# Fitting a nanobody to a Legionellales secreted protein

How can one binding surface satisfy both exposed charges and exposed aromatic rings? The site on this target, a secreted protein from Legionellales, poses that problem. Its strands display arginine and aspartate beside tyrosines and an isoleucine, and its loops add more charges, hydroxyls and backbone groups. A binder has to cover the nonpolar parts while giving polar groups partners to replace the water they lose.

Target sequence, possibly one domain of the protein: MKLKSLLFVCCLGLLTSAFAENRHFHPQANNPTAKAADAKSAAKSAKLPGYCEIEIINSSYDNVRVYGIFDDGTTLTPFNIYRYEGPHYVDLFYYGYCHAGMNLYIDTFSGYRIYSGYTYVNHTVQIVPYLTNKAKVEITAK

Starting nanobody (VHH): QVQLVESGGGLVQVGGSLRLSCVVSGSDFSKEFIGWYRQAPGKRREMVADISLNVNTDYAGSVKGRFTISRDNAKKTSYLQMNNVKPEDTGVYYCRLFYFGQYWGQGTQVTVSS

Folding the sequences together gives this model.
Amino acid sequence: MKLKSLLFVCCLGLLTSAFAENRHFHPQANNPTAKAADAKSAAKSAKLPGYCEIEIINSSYDNVRVYGIFDDGTTLTPFNIYRYEGPHYVDLFYYGYCHAGMNLYIDTFSGYRIYSGYTYVNHTVQIVPYLTNKAKVEITAK
Amino acid sequence: QVQLVESGGGLVQVGGSLRLSCVVSGSDFSKEFIGWYRQAPGKRREMVADISLNVNTDYAGSVKGRFTISRDNAKKTSYLQMNNVKPEDTGVYYCRLFYFGQYWGQGTQVTVSS
């Protein structure tokens, strides 16, 4: 599958480590036997243009924690996005094809839920400041 | 009606151990994520640990290696084992169900003394 790759060949390893921590996968994303059902699905996925991910950007003053449930009912391993981090990505390619979306839940570190909803693939979830001491989420298609 | 009751708080000496419990009634406990949060006087409430449906755990950096979260779905109970406690662990500890519902316990005080 075509993935958006970094062009920084000279990154000395530091940037690749940071980006590796910022991309999150379904537990079965790299399971070779899981793709065996889907030569036809892999061919269909190869014909779809664009990315196969949800982008999450924390532009708020809070640290946040992301939870989710993939379309097959499997839970996303929760992860943090600290204030001023670069973008995080949830990869939706598993079982040999690109899935339409997933349920996402986003909390501040104090336990305030700022987002709950089905989020479509190739959309950006942007967490922005909202009123004093709060945050909200805005969703845009890529 | 969902109720969460924390217990096991109290006075503990620096370096000691304490086990907190959160008993849940009125929900499908097995379908919820469980979190423990704490709030020290004059500070914002902060996450301490959480545990998913599949028993994946995560911890705040300040408690990694010292605290352990667990759940017992048959007893509808979550535990927070606190080892090697420090003065900065003093605060009110809350349990939370938060994946599909949004429920908080009333809290249990932990005080770490030297």

All structures and binding effects here come from computation, with nothing measured at the bench. Residues are numbered sequentially along each chain, not by an antibody scheme.

The starting binder meets the target with its framework and all three variable loops, CDR1 to CDR3. Each mutant is compared with the parent, the best design up to that point, which changes only when a substitution is kept.

## Y99N

The binder's Tyr99, in CDR3, hydrogen-bonds to the backbone of target Gly68 and Ile69 and rests against Ile69 and Tyr105. What happens when a smaller asparagine replaces it?

Result: Predicted affinity rises, and Y99N is kept. Asn99 hydrogen-bonds to target Tyr105, which binder Phe33 now also touches. A smaller residue may let its neighbors settle more closely onto the target.

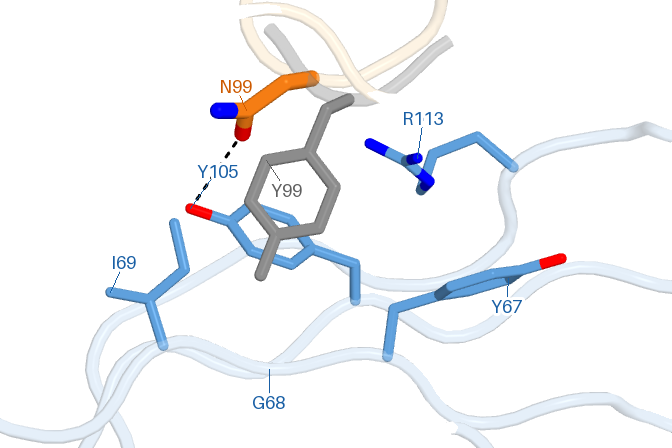
Y99N beside target Tyr67, Gly68, Ile69, Tyr105 and Arg113, with the old side chain gray, the new one orange and target residues blue. Here and below, any dashes link polar atoms that lie close in one sampled model; the discussion ignores those that don't recur across predictions.

## F33M

In CDR1, the binder's Phe33 lies against target Tyr67, Ile69 and Tyr105. How does methionine, also nonpolar but flexible, compare?

Result: The mutant is a far poorer predicted binder, with no reliable placement on the target. This tyrosine-rich patch probably favors a flat, rigid ring.

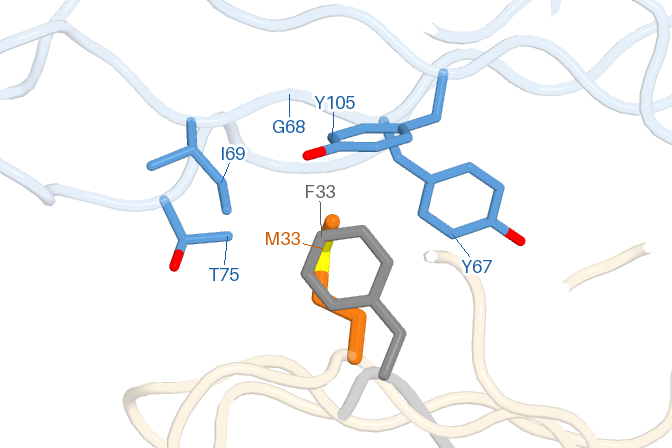
F33M with target Tyr67, Gly68, Ile69, Thr75 and Tyr105.

## F100S

The binder's Phe100, in CDR3, makes no lasting contact with the target. Does a small, polar serine there make a difference?

Result: The substitution is predicted to strengthen binding, and it joins Y99N in the parent. Ser100 has no lasting contact either, so the contacts do not explain the gain.

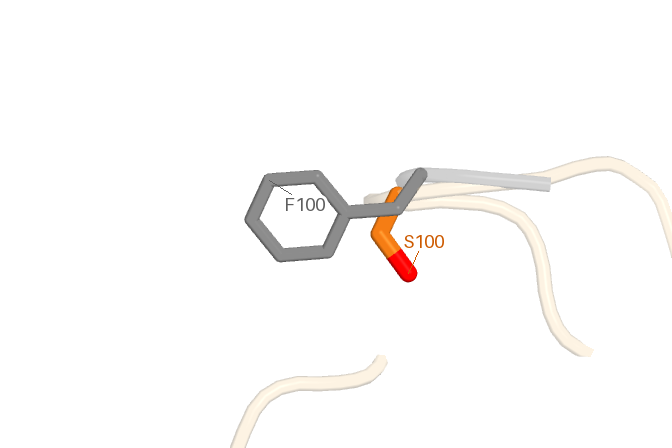
F100S, with no target residue near enough to draw.

## D50K

Asp50, in the binder's CDR2, forms a salt bridge with target Arg65 and both touches and hydrogen-bonds to Tyr67. What follows when lysine reverses its charge?

Result: Predicted affinity falls sharply, and no dependable complex emerges. The likely cause is that target Arg65 loses an acidic partner and faces another positive charge instead.

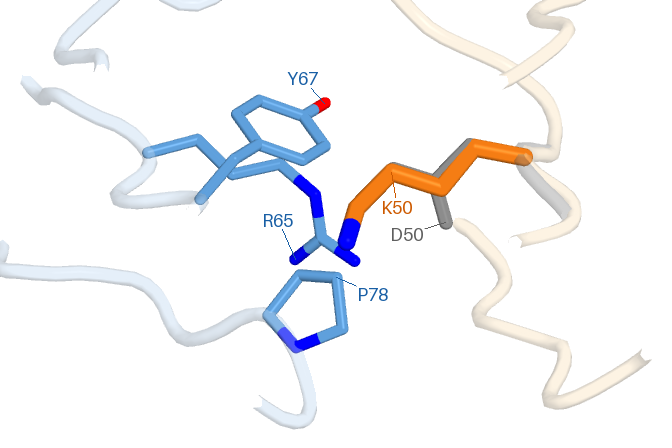
D50K overlaid on the parent's pose, with target Arg65, Tyr67 and Pro78.

## F33L

The parent's Phe33 now contacts target Tyr67, Ile69, Thr75 and Tyr105. How does the branched hydrocarbon of leucine fare here?

Result: Leucine is predicted to weaken binding greatly, leaving the binder's position uncertain. Together with methionine, it suggests that being nonpolar is not enough and that the broad aromatic face matters.

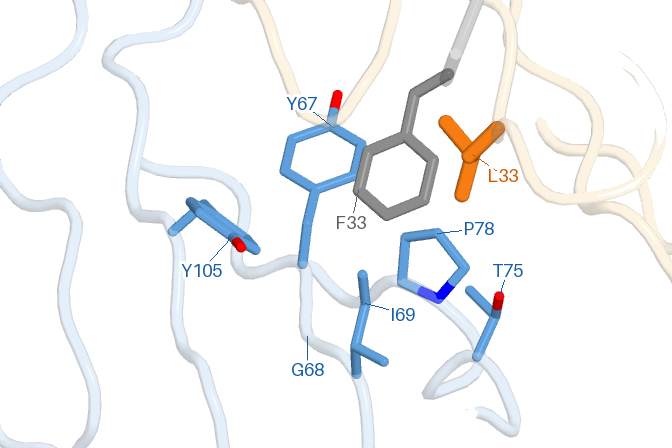
F33L among target Tyr67, Gly68, Ile69, Thr75, Pro78 and Tyr105.

## R96T

The binder's Arg96, in CDR3, forms a salt bridge with target Asp107, lies against Gly111 and hydrogen-bonds to its backbone. It also sits near the like charge of target Arg113. What is the net effect of a short, neutral threonine?

Result: Predicted affinity falls steeply, and the mutant finds no convincing bound arrangement. Losing the salt bridge and hydrogen bond presumably outweighs any relief from repulsion.

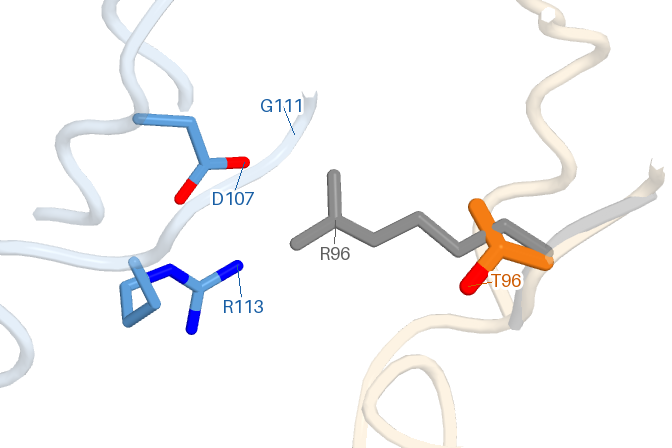
R96T overlaid on the parent's pose, with target Asp107, Gly111 and Arg113.

## F98I

Phe98, in the binder's CDR3, leans on target Tyr67, while its backbone hydrogen-bonds to target Arg113. What does exchanging this ring for isoleucine do?

Result: The mutant is a better predicted binder and becomes the parent. Ile98 preserves both interactions. Elsewhere, binder Phe33 gains packing with target Pro78, binder Leu53 with Ile69, and binder Asn99 with Tyr105, while binder Gln102 loses touch with Arg113. Less bulk may allow a closer fit across the interface.

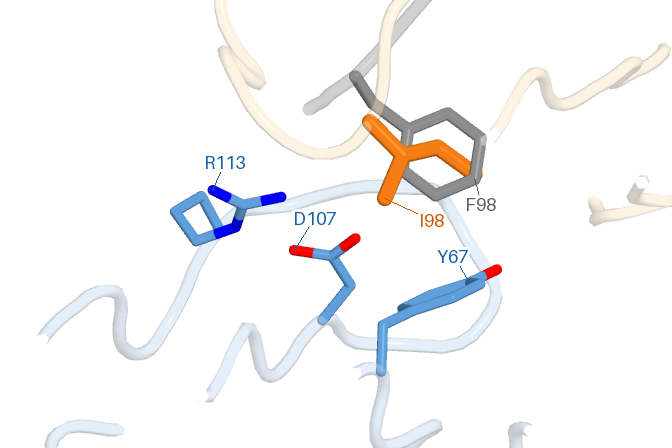
F98I with target Tyr67, Asp107 and Arg113.

## K31R

The binder's Lys31, in CDR1, has no consistent partner on the target. Does it matter if arginine carries the positive charge instead?

Result: Predicted affinity is about the same, so the parent retains lysine. Arg31 finds no regular partner either, which probably explains the indifference.

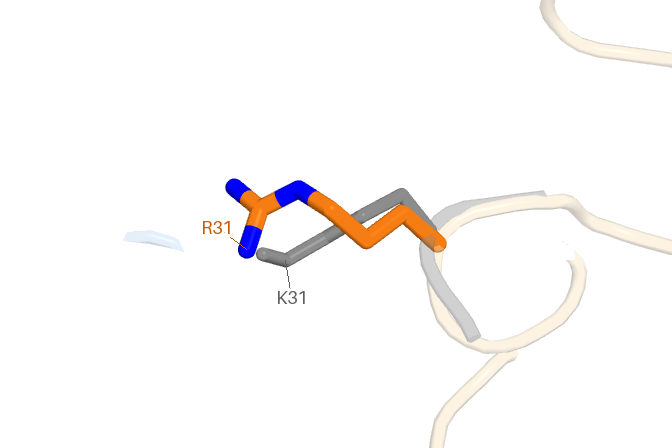
K31R, with no target residue within drawing range.

## D58F

Asp58, in the binder's CDR2, lies along target Arg65 and forms a salt bridge with it. What happens with an uncharged phenylalanine in its place?

Result: Predicted binding is essentially unchanged, and the substitution is not kept. Phe58 still touches target Arg65, without the salt bridge. Aromatic rings can pair favorably with arginine, so one interaction may be compensating for the other.

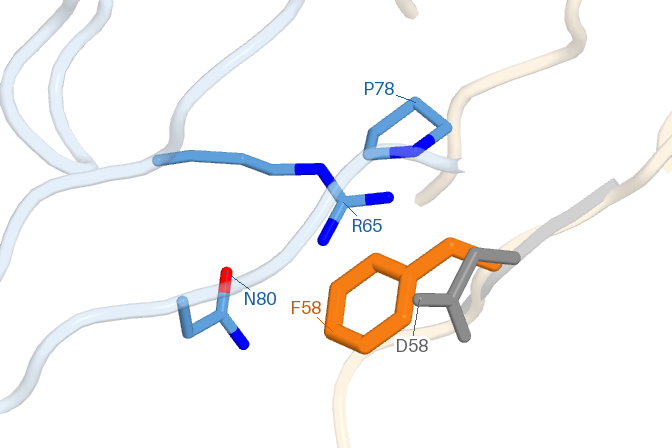
D58F near target Arg65, Pro78 and Asn80.

## Q102S

In the current parent, Gln102 of CDR3 has no persistent target contact. What comes of shortening it to serine?

Result: The mutant is a comparable predicted binder, and the parent stands. Ser102 also stays free of lasting contacts, suggesting that either polar side chain can serve.

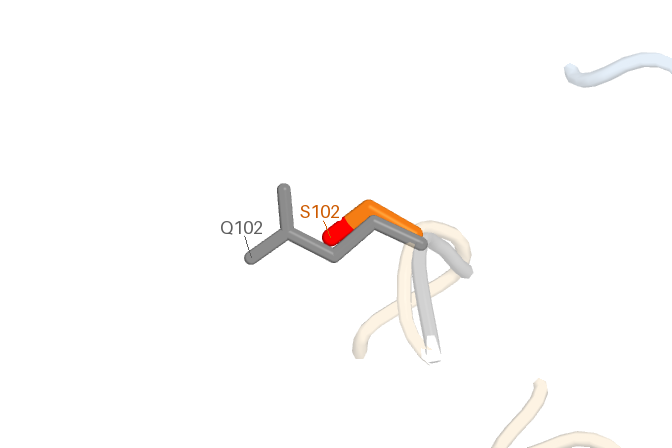
Q102S, with no target residue close enough to show.

## G101Q

The binder's Gly101, in CDR3, only grazes target Arg113. How does the design respond when glutamine adds a side chain?

Result: The substitution is predicted to weaken binding severely. Gln101 makes no sustained contact, and binder Phe33 and Leu53 both lose touch with target Ile69. Glycine permits backbone angles that other residues resist, so replacing it may reshape the loop and shift the binder.

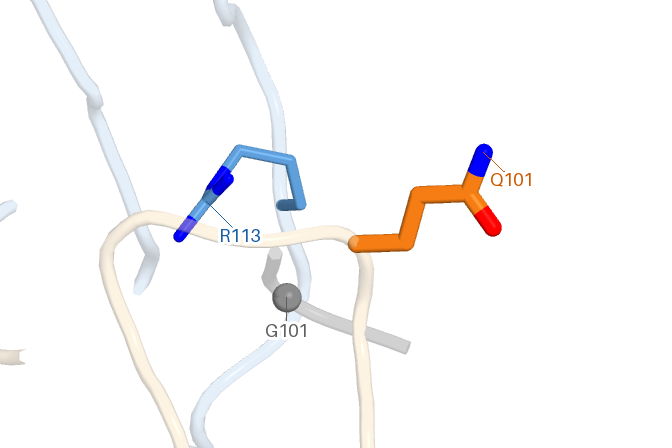
G101Q beside target Arg113.

## D58N

The parent's Asp58 still rests on target Arg65 and pairs with its charge. How does asparagine, similar in shape but neutral, compare?

Result: Predicted affinity falls. Asn58 keeps the packing against target Arg65 but loses the salt bridge. A plausible reading is that the charge helps, and that a small amide cannot make up for it as phenylalanine's ring does.

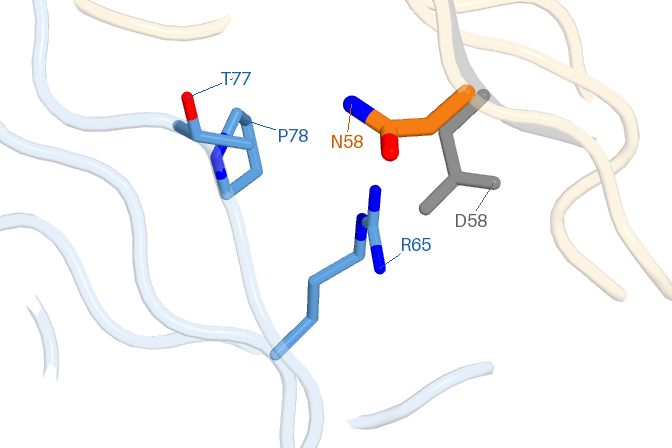
D58N with target Arg65, Thr77 and Pro78.

## S52F

The binder's small Ser52, in CDR2, sits against target Thr75. What does the much larger phenylalanine do here?

Result: This is a much poorer predicted binder. Phe52 reaches target Tyr67, Thr75 and Pro78, but binder Phe33 loses Pro78 and binder Leu53 loses Ile69. The new ring seems to win its contacts by displacing more useful ones.

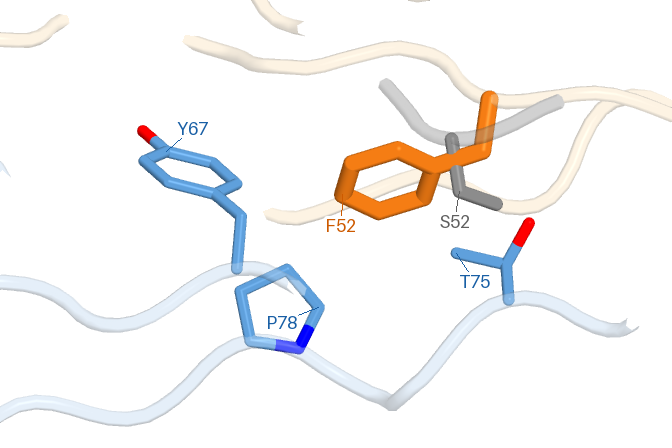
S52F among target Tyr67, Thr75 and Pro78.

## N54D

Asn54, in the binder's CDR2, hydrogen-bonds to target Thr75. What changes when aspartate brings a negative charge to nearly the same shape?

Result: Predicted affinity holds level, and asparagine stays in the parent. Asp54 also bonds to target Thr75, whose hydroxyl can plausibly donate a hydrogen bond to either side chain.

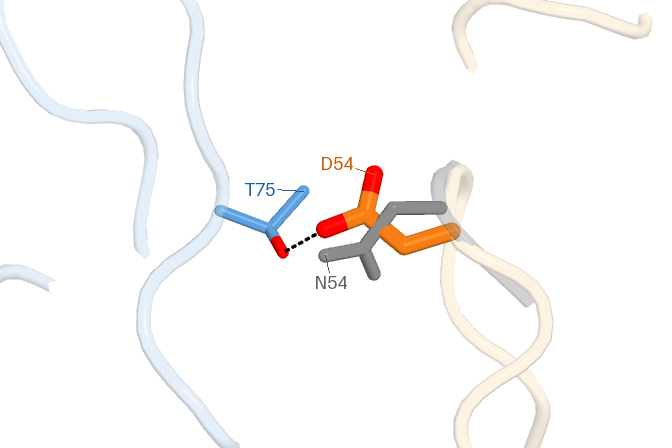
N54D beside target Thr75.

## N99V

The parent's Asn99 now lies against target Tyr105, and its backbone hydrogen-bonds to target Arg113. How does nonpolar valine behave at this position?

Result: Predicted binding hardly moves, so Asn99 remains. Val99 still touches target Tyr105, although the backbone bond disappears, as does the contact of binder Leu53 with Ile69. Compact size appears to count for more than polarity here.

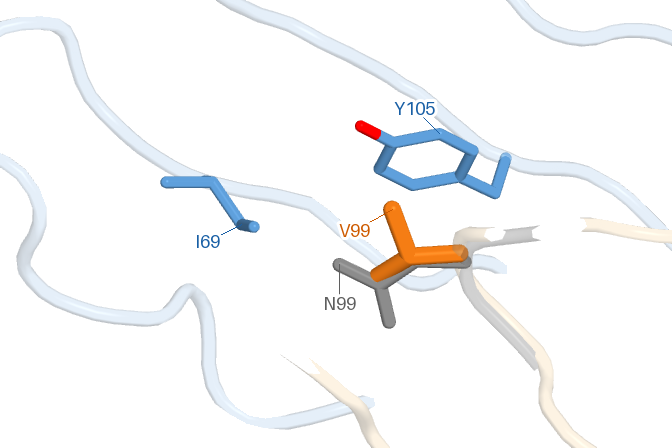
N99V with target Ile69 and Tyr105.

## R96M

The binder's Arg96 still engages target Asp107 and Gly111, close to target Arg113. What about methionine, which has much of arginine's length but no charge?

Result: Predicted affinity falls a long way, with no trustworthy placement of the binder. Since long and short neutral residues fare alike, arginine's charged, hydrogen-bonding tip is probably what counts.

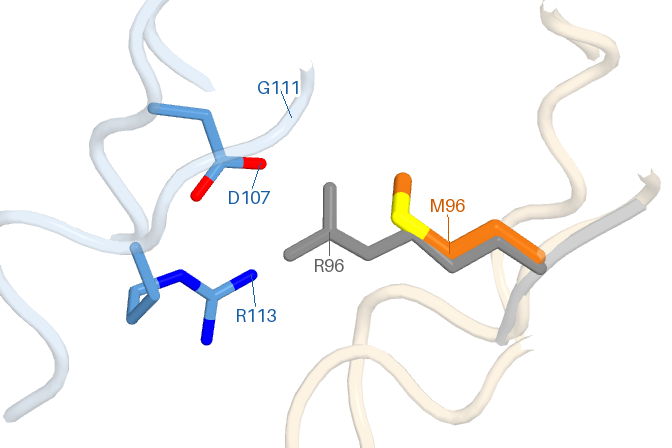
R96M overlaid on the parent's pose, with target Asp107, Gly111 and Arg113.

## D50N

The binder's Asp50 pairs with target Arg65 and hydrogen-bonds to Tyr67. What is the effect of asparagine, which can form hydrogen bonds but carries no charge?

Result: The substitution is predicted to weaken binding greatly, and the bound arrangement becomes uncertain. With the lysine mutant, this points to the negative charge itself as the requirement.

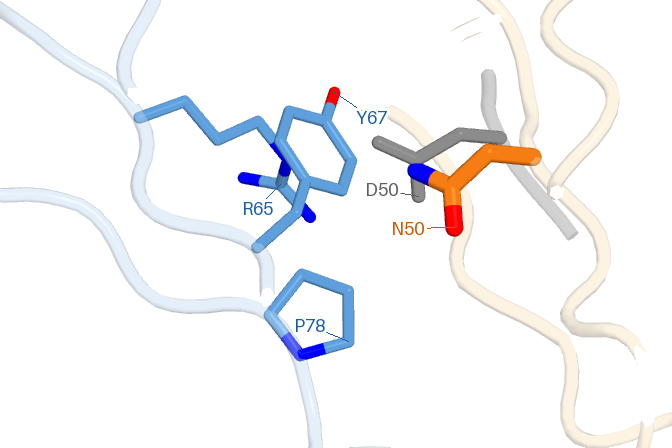
D50N near target Arg65, Tyr67 and Pro78.

## Y99N, F100S and F98I together

The best design carries these three adjacent CDR3 substitutions, each replacing an aromatic residue with a smaller one. It is a far better predicted binder than the start, and its interface is modelled with confidence.

Its sequence: QVQLVESGGGLVQVGGSLRLSCVVSGSDFSKEFIGWYRQAPGKRREMVADISLNVNTDYAGSVKGRFTISRDNAKKTSYLQMNNVKPEDTGVYYCRLINSGQYWGQGTQVTVSS

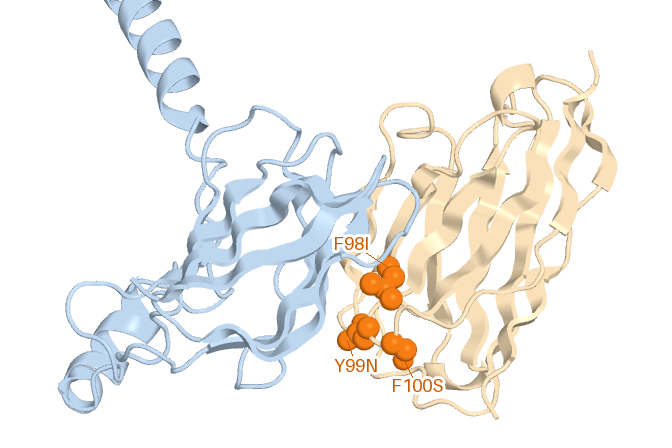
The whole final complex, with the target pale blue, the binder pale orange and the side chains of F98I, Y99N and F100S as orange spheres.

## What this target wants

The predictions favor an aromatic contact supported by complementary charges. The binder's Phe33 covers target Tyr67, Gly68, Ile69, Thr75 and Pro78, and neither leucine nor methionine can stand in for it. An acid at binder position 50 answers target Arg65, and arginine at 96 answers target Asp107 and the Gly111 backbone. Binder position 58, also facing Arg65, takes aspartate or phenylalanine more readily than asparagine.

In CDR3, the predictions favor modest size: isoleucine at 98 against target Tyr67, asparagine or valine at 99 against target Tyr105, and serine at 100 for reasons the contacts do not reveal. Binder position 54 accepts asparagine or aspartate as a partner for target Thr75. The framework's contacts with target Asp62, Arg65 and Phe109 to Gly111 persist, but their importance is untested.

By these predictions, the changes to avoid in the binder are removing the charge at 50 or 96, giving up the ring at 33, crowding position 52 with a large side chain, and replacing Gly101 with a residue such as glutamine.